# An antibody Fv against a DUF3558 protein

The starting design was an antibody Fv modelled against a DUF3558 domain-containing protein from Labedaea rhizosphaerae, with its light chain lying across the target's strands and neighbouring helices. All structures and effects on binding described here were computed, not measured.

Target: MSACSFGANGSGFRVHDVPGCMLTAAEVTRQSGLSMSSAVDAGAHTALPDGERLCVYSGPGRERVSVQVMLTDHDGAFAEQRKQLSTASDVSSVEVGDEAARGVTIRDFGSRITIVARVGAGYLRVDVDAPYALGTSAPVRAEHLANACVEAMTA

Starting design: VH: EVQLQQPGPVLVKPGASVRMSCKASGYTSTSSTTNWVKQSHGKSLEWIGIISPLAGFTKYNQKFKGKATLTVDTSSSTAYMELNSLTSEDSAVYYCTRNIDYSDSSLIFEYWGQGTSVTVSS VL: DVVLTQTPLSLPVNIGDQASISCKSTKSLNPFNVLDEFDWYLQKPGQSPQLLIYLTFLRASGVPDRFSGSGSGTDFTLKISRVEAEDLGVYYCFQYDGGYTFGSGTKLEIK

Folding the sequences together gives this model.
Amino acid sequence: MSACSFGANGSGFRVHDVPGCMLTAAEVTRQSGLSMSSAVDAGAHTALPDGERLCVYSGPGRERVSVQVMLTDHDGAFAEQRKQLSTASDVSSVEVGDEAARGVTIRDFGSRITIVARVGAGYLRVDVDAPYALGTSAPVRAEHLANACVEAMTA
Amino acid sequence: EVQLQQPGPVLVKPGASVRMSCKASGYTSTSSTTNWVKQSHGKSLEWIGIISPLAGFTKYNQKFKGKATLTVDTSSSTAYMELNSLTSEDSAVYYCTRNIDYSDSSLIFEYWGQGTSVTVSS
Amino acid sequence: DVVLTQTPLSLPVNIGDQASISCKSTKSLNPFNVLDEFDWYLQKPGQSPQLLIYLTFLRASGVPDRFSGSGSGTDFTLKISRVEAEDLGVYYCFQYDGGYTFGSGTKLEIK
């Protein structure tokens, strides 16, 4: 094969414009297994870079989910975030979008699961935070949530 | 209306211990997280520690490990802090703060008590 | 450990002025975080502190829209578009990314 016949990672995903909160709090609850009672569109409260969407979901047990989307990853955020995740945690490759990594970080009084994914020309990040150690099914549930986000941003 | 009730000023001798309370009213959840904050005269705020019955843990600022002890009586919605081996450096106002279960869980210090002034006499 | 340094330490203003308070951390708050866990509190004379801004930019319940927060990394800012008498007091920044740290405080006072 010639170098001209290799494109960059060809993608079956086409990212379209989405609202700041692509999923409802109920949908996030269903996918993450964490009870979410609110969803806050960060773009309604502060200026975000062009093409960035950010939603913050909150629940009564002090759980938090955040979903960041970049419609086009002009600045290499996926590569940088994947690198940072590898510094902070053991990283697994996961089946989300075109390429994705998952890490689990132990915080001072809680835990975080992070999934970063390349999706077409865009980028997705999902954080699941709790003030306690998440159960053994939580990484898989976070992947289900991330895949629901990929569907929402590519539907 | 949520209120956090703390005792009024106390005067104590060096070397003594003091135990102060933080009682919530207008809210009955036993799952509330309580933080404690120190404010010395003319100085900034310092976080002392957190006790969370729902999360099942207590955590201290390293500066206050061995100095402060946090407990909760969930049946009375009352949190306690004990300070031991008091010195003049412990003279300060001590605030309790709480988060309410049905509020936005991103809030750290949602409600504040009025503070308890502790004076360690020399 | 993270240290938060506020500037200025004292900010004299006239009623109706715009005010801006800076808070800098000695380390970037975790650059991996999408949401900087960073708050602003106001302590009015003779009162306990009260929350103004959480998660860098979200106003707490009942806080007027003349207050706004912004920043990332090491640099955070609180702005008051038109100062009113009820805004006077000491402002503290606060972070909780790997421990809980308050800033040094900024006193907003009449010029």

Numbering runs sequentially along each chain. Binder residues are marked heavy or light, and all others are the target's.

In CDR-L1, light F32, V34 and L35 made nonpolar contacts, while light E37 paired with target R64 and R107. CDR-L2 leaned on the helix around H45, CDR-H3 lay along R62, and CDR-H2 and CDR-L3 met the loop carrying D108 and F109. This was the first working design.

## CDR-L1 and CDR-H3 across the strands

The first variant, light F32T, L35F, L58A and G98K, was predicted to destabilize the complex severely. It gave no reliable pose, so only the old contacts could be read. Shortening side chains that had rested on Q84, L85 and H45, while enlarging one over V56, may have spoiled the fit.

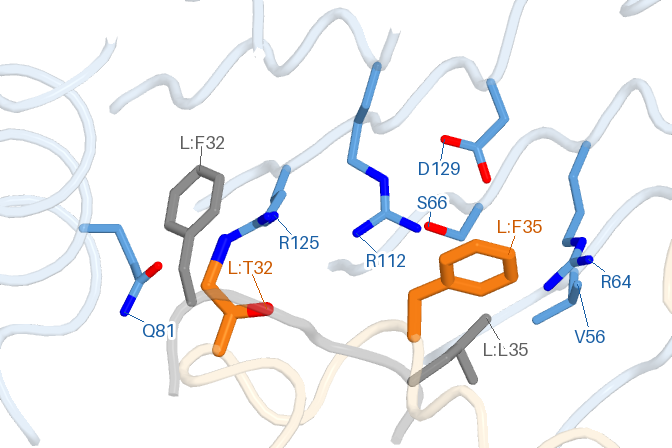
Light F32T and L35F near target V56, Q81 and R125, with old side chains gray, new ones orange and target residues blue. Here and below, any dashes link polar atoms that lie close in one sampled model; some don't hold up in repeat predictions, and the text doesn't count them.

Heavy D104S and S105A with light F32N and A60E were predicted to stabilize the complex greatly, and became the working design. The pose shifted, and both light E60 and the unchanged heavy E110 formed salt bridges with R62. Light N32 traded broad aromatic packing for a hydrogen bond to Q84, keeping its backbone bond to R125. Heavy S104 and A105 gave up hydrogen bonds to S58 and E63, and the alanine settled against R64 and D129. Pairing R62 with carboxylates plausibly helped, although no replacement was isolated.

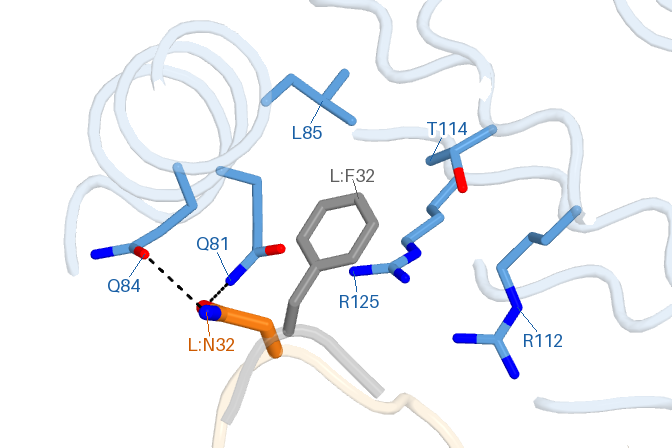
Light F32N among target Q81, Q84, L85 and R125.

Combining heavy F57I with light P31K brought a large predicted destabilization. The phenylalanine had lain against D108, and the proline had only grazed Q81. Losing proline's rigidity might have loosened CDR-L1, but without a dependable pose neither replacement could be blamed.

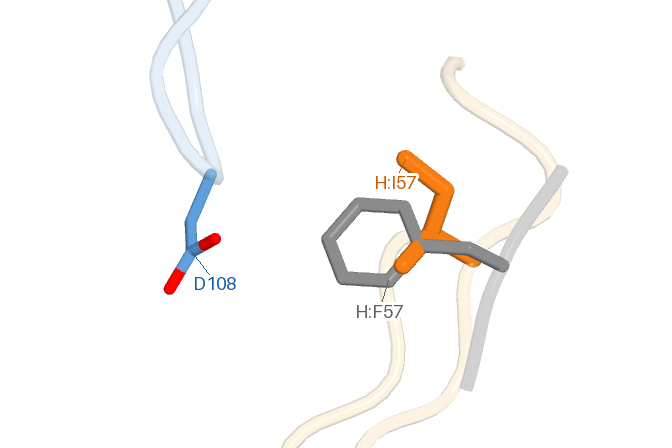
Heavy F57I beside target D108, with the variant laid onto the earlier pose.

Heavy L54Y and L107E with light L35V were predicted to destabilize the complex strongly. The tyrosine reached Y132 and the glutamate paired with R62, where neither leucine had held a steady contact. Meanwhile light V35 kept target L54 but lost V56, CDR-H3 left P131 and D129, and the hydrogen bond to Q84 disappeared. The new contacts may have come at the cost of how CDR-H3 sat.

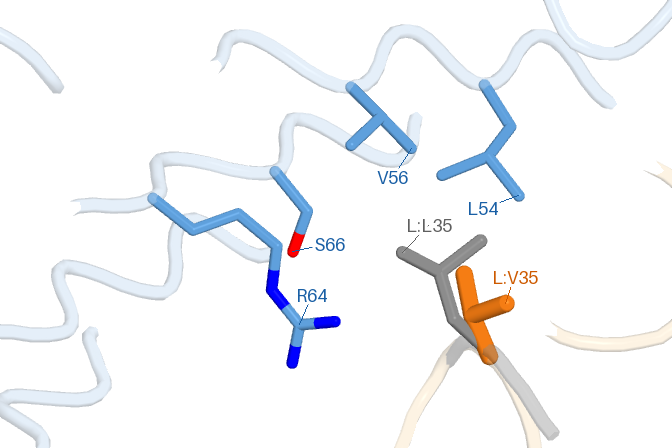
Light L35V over target L54, V56, R64 and S66.

Pairing heavy L107E with light P31K was also predicted to be highly destabilizing, and left the pose uncertain. Neither original side chain had much contact to lose, so the contacts did not explain the result.

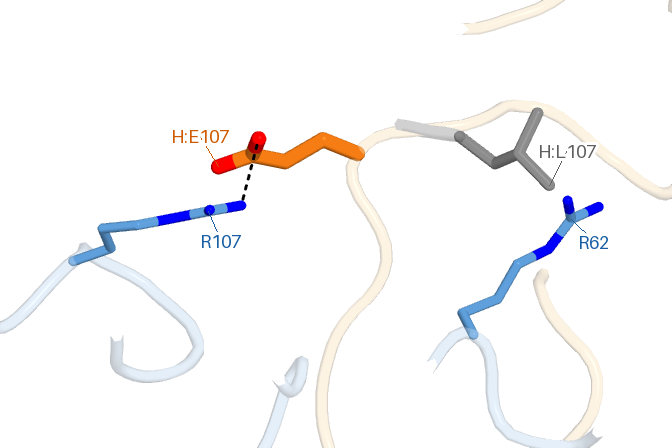
Heavy L107E near target R62 and R107.

For heavy N35Y and S106R with light N32H and E60Q, the prediction was a much less stable complex, with no trustworthy pose. Glutamine removed a charge that had paired with R62, and arginine added a positive one near R64, both plausibly unwelcome on this basic surface. The histidine replaced a hydrogen-bond partner of Q84, while heavy N35 had made no lasting contact.

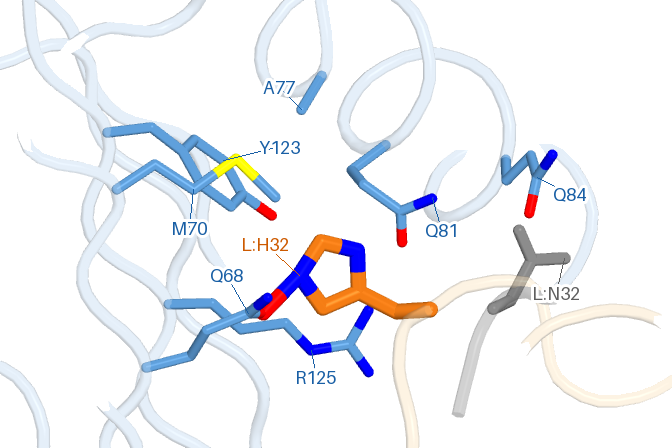
Light N32H among target Q68, Q81, Q84 and R125.

Heavy F57R and Y102V together were predicted to destabilize the complex sharply. The rings they replaced had rested on D108 and brushed P131. An arginine near an aspartate might look attractive, but no credible pose emerged to support that pairing.

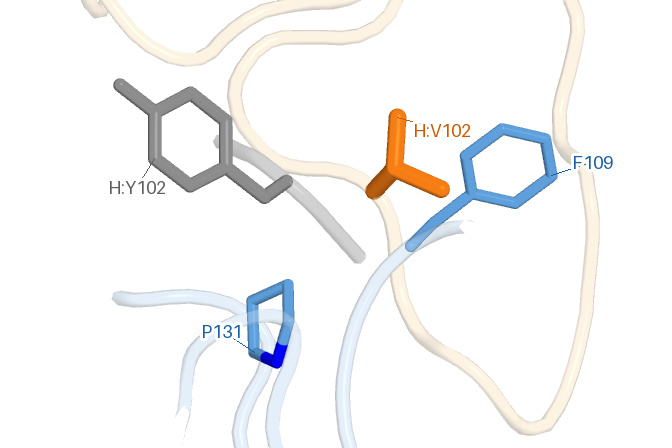
Heavy Y102V near target F109 and P131.

## The nonpolar patch and its neighbouring arginines

Heavy S106I with light V34A and L35V was predicted to stabilize the complex, and all three were carried forward. Where the serine had skimmed R64, isoleucine packed against R62, whose long side chain offers nonpolar surface as well as charge. Light A34 kept only Q68, light V35 kept only target L54, and light S70 reached T46. The hydrogen bond to Q84 was lost again, so neither that loss nor light L35V ruled out an improvement.

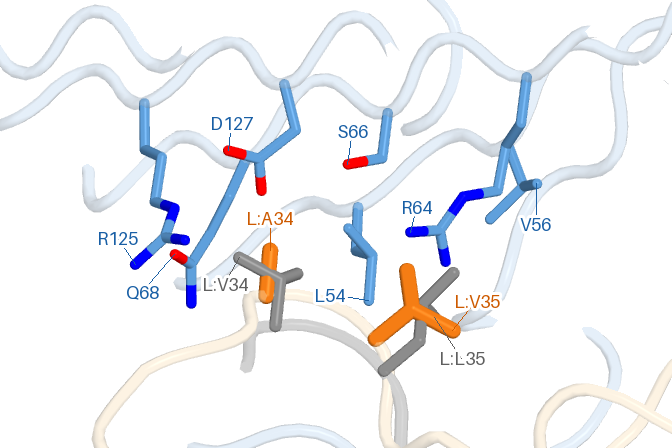
Light V34A and L35V facing target L54, V56, Q68 and R125.

A large destabilization was predicted for heavy F57R, D101A and I108Y with light E37W. The old heavy residues had touched D108, G61 and R62, respectively, and light E37 had formed salt bridges with R64, R107 and R112. A bulky neutral ring in that arginine cluster was a likely culprit, though the variant could not be placed reliably.

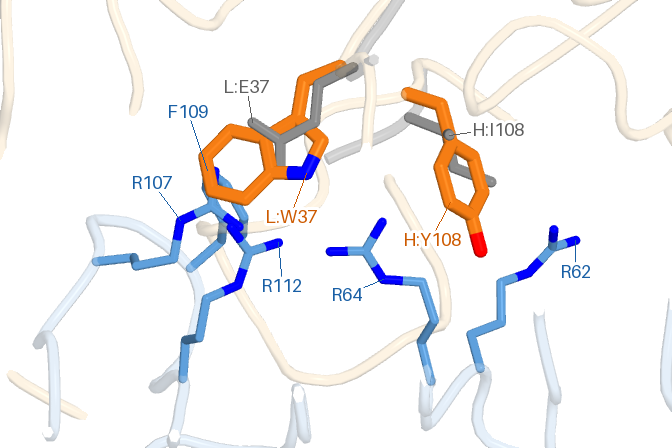
Light E37W and heavy I108Y near target R62, R64, R107 and R112, with the variant laid onto the earlier pose.

Light A34Q and Y54W were predicted to destabilize the complex, though less drastically. Glutamine reached R125 and D127 in place of Q68, and the framework tryptophan covered S58 and R62, where tyrosine had hardly touched. The Q84 hydrogen bond returned, while light S70 left T46. These mostly added contacts gave no clear reason for the decline.

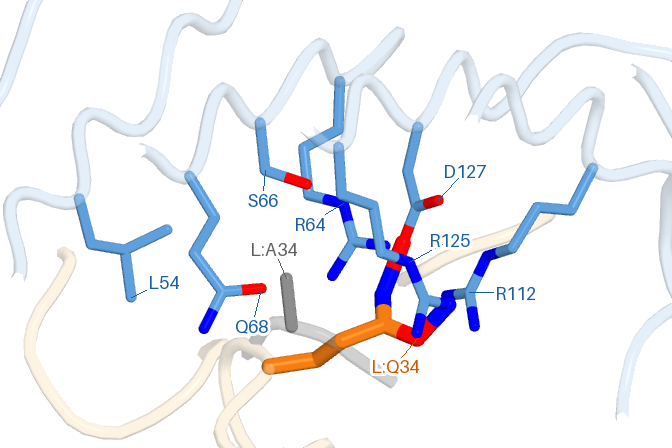
Light A34Q near target Q68, R125 and D127.

With heavy S103T and light P31E, N32S and E60T, predicted stability fell steeply. The pose moved, and light S32 bonded to Q81 instead of R125, while the other new residues made no persistent contact. Packing on P131 and T46 vanished, as did the light-chain salt bridge to R62, consistent with that charge pair mattering.

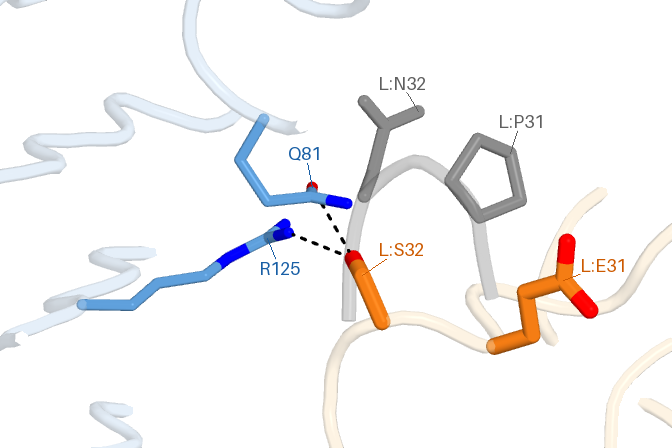
Light N32S and P31E near target Q81 and R125, with the old binder laid onto the new pose.

## CDR-H2, CDR-L2 and the surface between them

Heavy F57K and S103M with light F57Y were predicted to destabilize the complex greatly. Lysine lost the contact with D108 rather than pairing with it, although heavy I50 now touched that residue. Methionine stayed on P131, as serine had. Light Y57 retained V40, A42 and H45 but lost V56, perhaps because its hydroxyl suited that largely nonpolar site poorly.

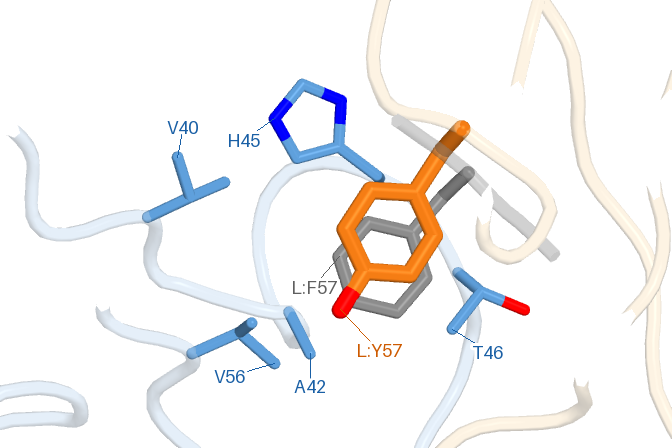
Light F57Y among target V40, A42, H45 and V56.

Heavy I50T plus light V35A gave a far less stable predicted complex and no convincing pose. The isoleucine had only glanced off D108, whereas the valine had sat on target L54. Alanine may have been too small to cover that patch.

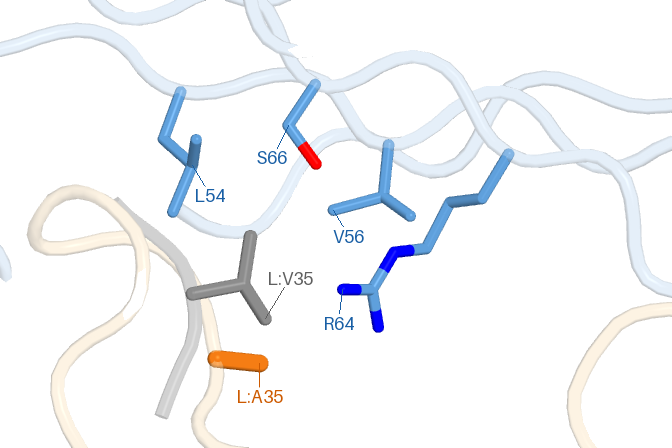
Light V35A over target L54 and V56.

Heavy I108N with light P31E and L58V was likewise predicted to be severely destabilizing. The isoleucine had packed against R62 and the leucine against V40, with the proline just reaching Q81 and Q84. Lost nonpolar packing was a reasonable guess, but the pose was too uncertain to confirm it.

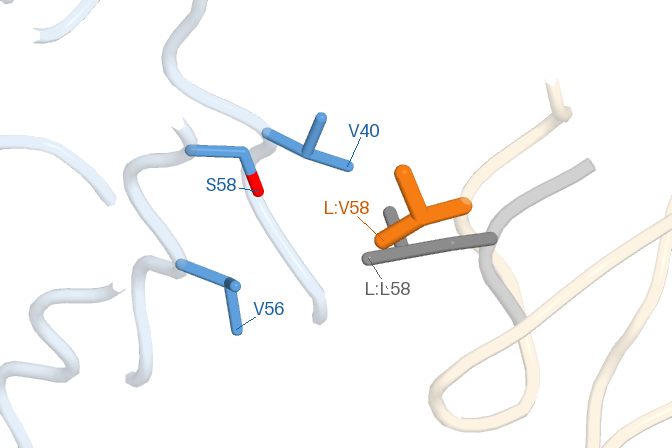
Light L58V near target V40, V56 and S58.

The variant carrying heavy F57L and L107N with light N33L was predicted to destabilize the complex. The heavy positions kept their contacts with D108 and F109. Light L33, however, could only lie against R112, where asparagine had made a hydrogen bond, and light E37 came close to the like-charged D129. Either polar penalty could have contributed.

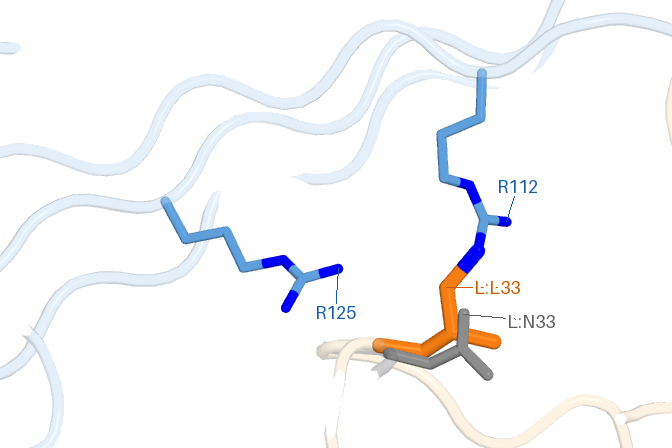
Light N33L beside target R112 and R125.

Heavy S52N and F57I were predicted to stabilize the complex, and joined the working design. Serine had scarcely reached D108, but the longer asparagine hydrogen-bonded to its backbone and to Y132. Isoleucine preserved the packing on D108, now shared by heavy I50, and heavy L54 met Y132. The amide bridging two target loops seemed the likelier source of the gain, though it was never tested alone. Heavy F57I, earlier part of a losing pair, was at least tolerated here.

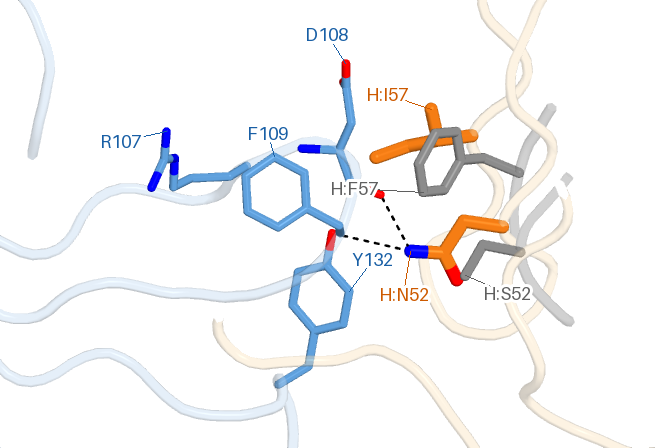
Heavy F57I and S52N near target D108, F109 and Y132.

Heavy N52F and I108W with light V35I were predicted to destabilize the complex profoundly, leaving no reliable pose. Phenylalanine could not make the asparagine's hydrogen bonds. The other replacements enlarged side chains already seated on target R62, L54 and V56, and may have crowded them.

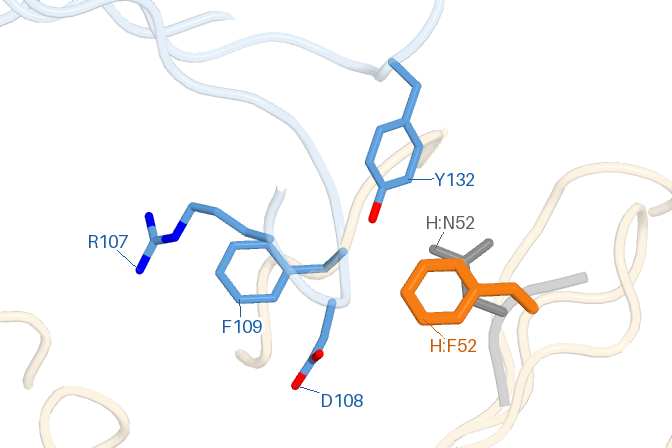
Heavy N52F near target D108 and Y132, with the variant laid onto the earlier pose.

## The whole interface

The best design carried heavy S52N, F57I, D104S, S105A and S106I with light F32N, V34A, L35V and A60E. Its interface was modelled confidently, and its complex was predicted to be far more stable than the starting one.

Final design: VH: EVQLQQPGPVLVKPGASVRMSCKASGYTSTSSTTNWVKQSHGKSLEWIGIINPLAGITKYNQKFKGKATLTVDTSSSTAYMELNSLTSEDSAVYYCTRNIDYSSAILIFEYWGQGTSVTVSS VL: DVVLTQTPLSLPVNIGDQASISCKSTKSLNPNNAVDEFDWYLQKPGQSPQLLIYLTFLRESGVPDRFSGSGSGTDFTLKISRVEAEDLGVYYCFQYDGGYTFGSGTKLEIK

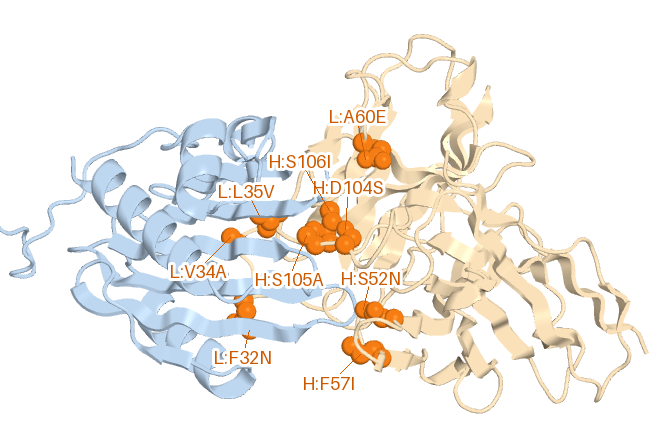
The final complex, with the target pale blue, the binder pale orange and side chains that differ from the start as orange spheres.

Since replacements always came in groups, the preferences at single positions remained inferences. The predictions favored well-placed acids against the target's arginines: light E37 at R107 and R112, and light E60 with heavy E110 at R62. They favored asparagines at polar sites, with light N32 at Q81 and Q84, light N33 at R112, and heavy N52 between D108 and Y132. Nonpolar packing came from compact light A34 and V35 on the strands, light F57 and L58 around V40, and heavy I108 along R62.

They disfavored variants that neutralized those light-chain acids, put a positive charge at heavy 57, replaced light P31 with a charged residue, or made heavy 108 aromatic or polar. Extra bulk and extra contacts did not by themselves raise predicted stability.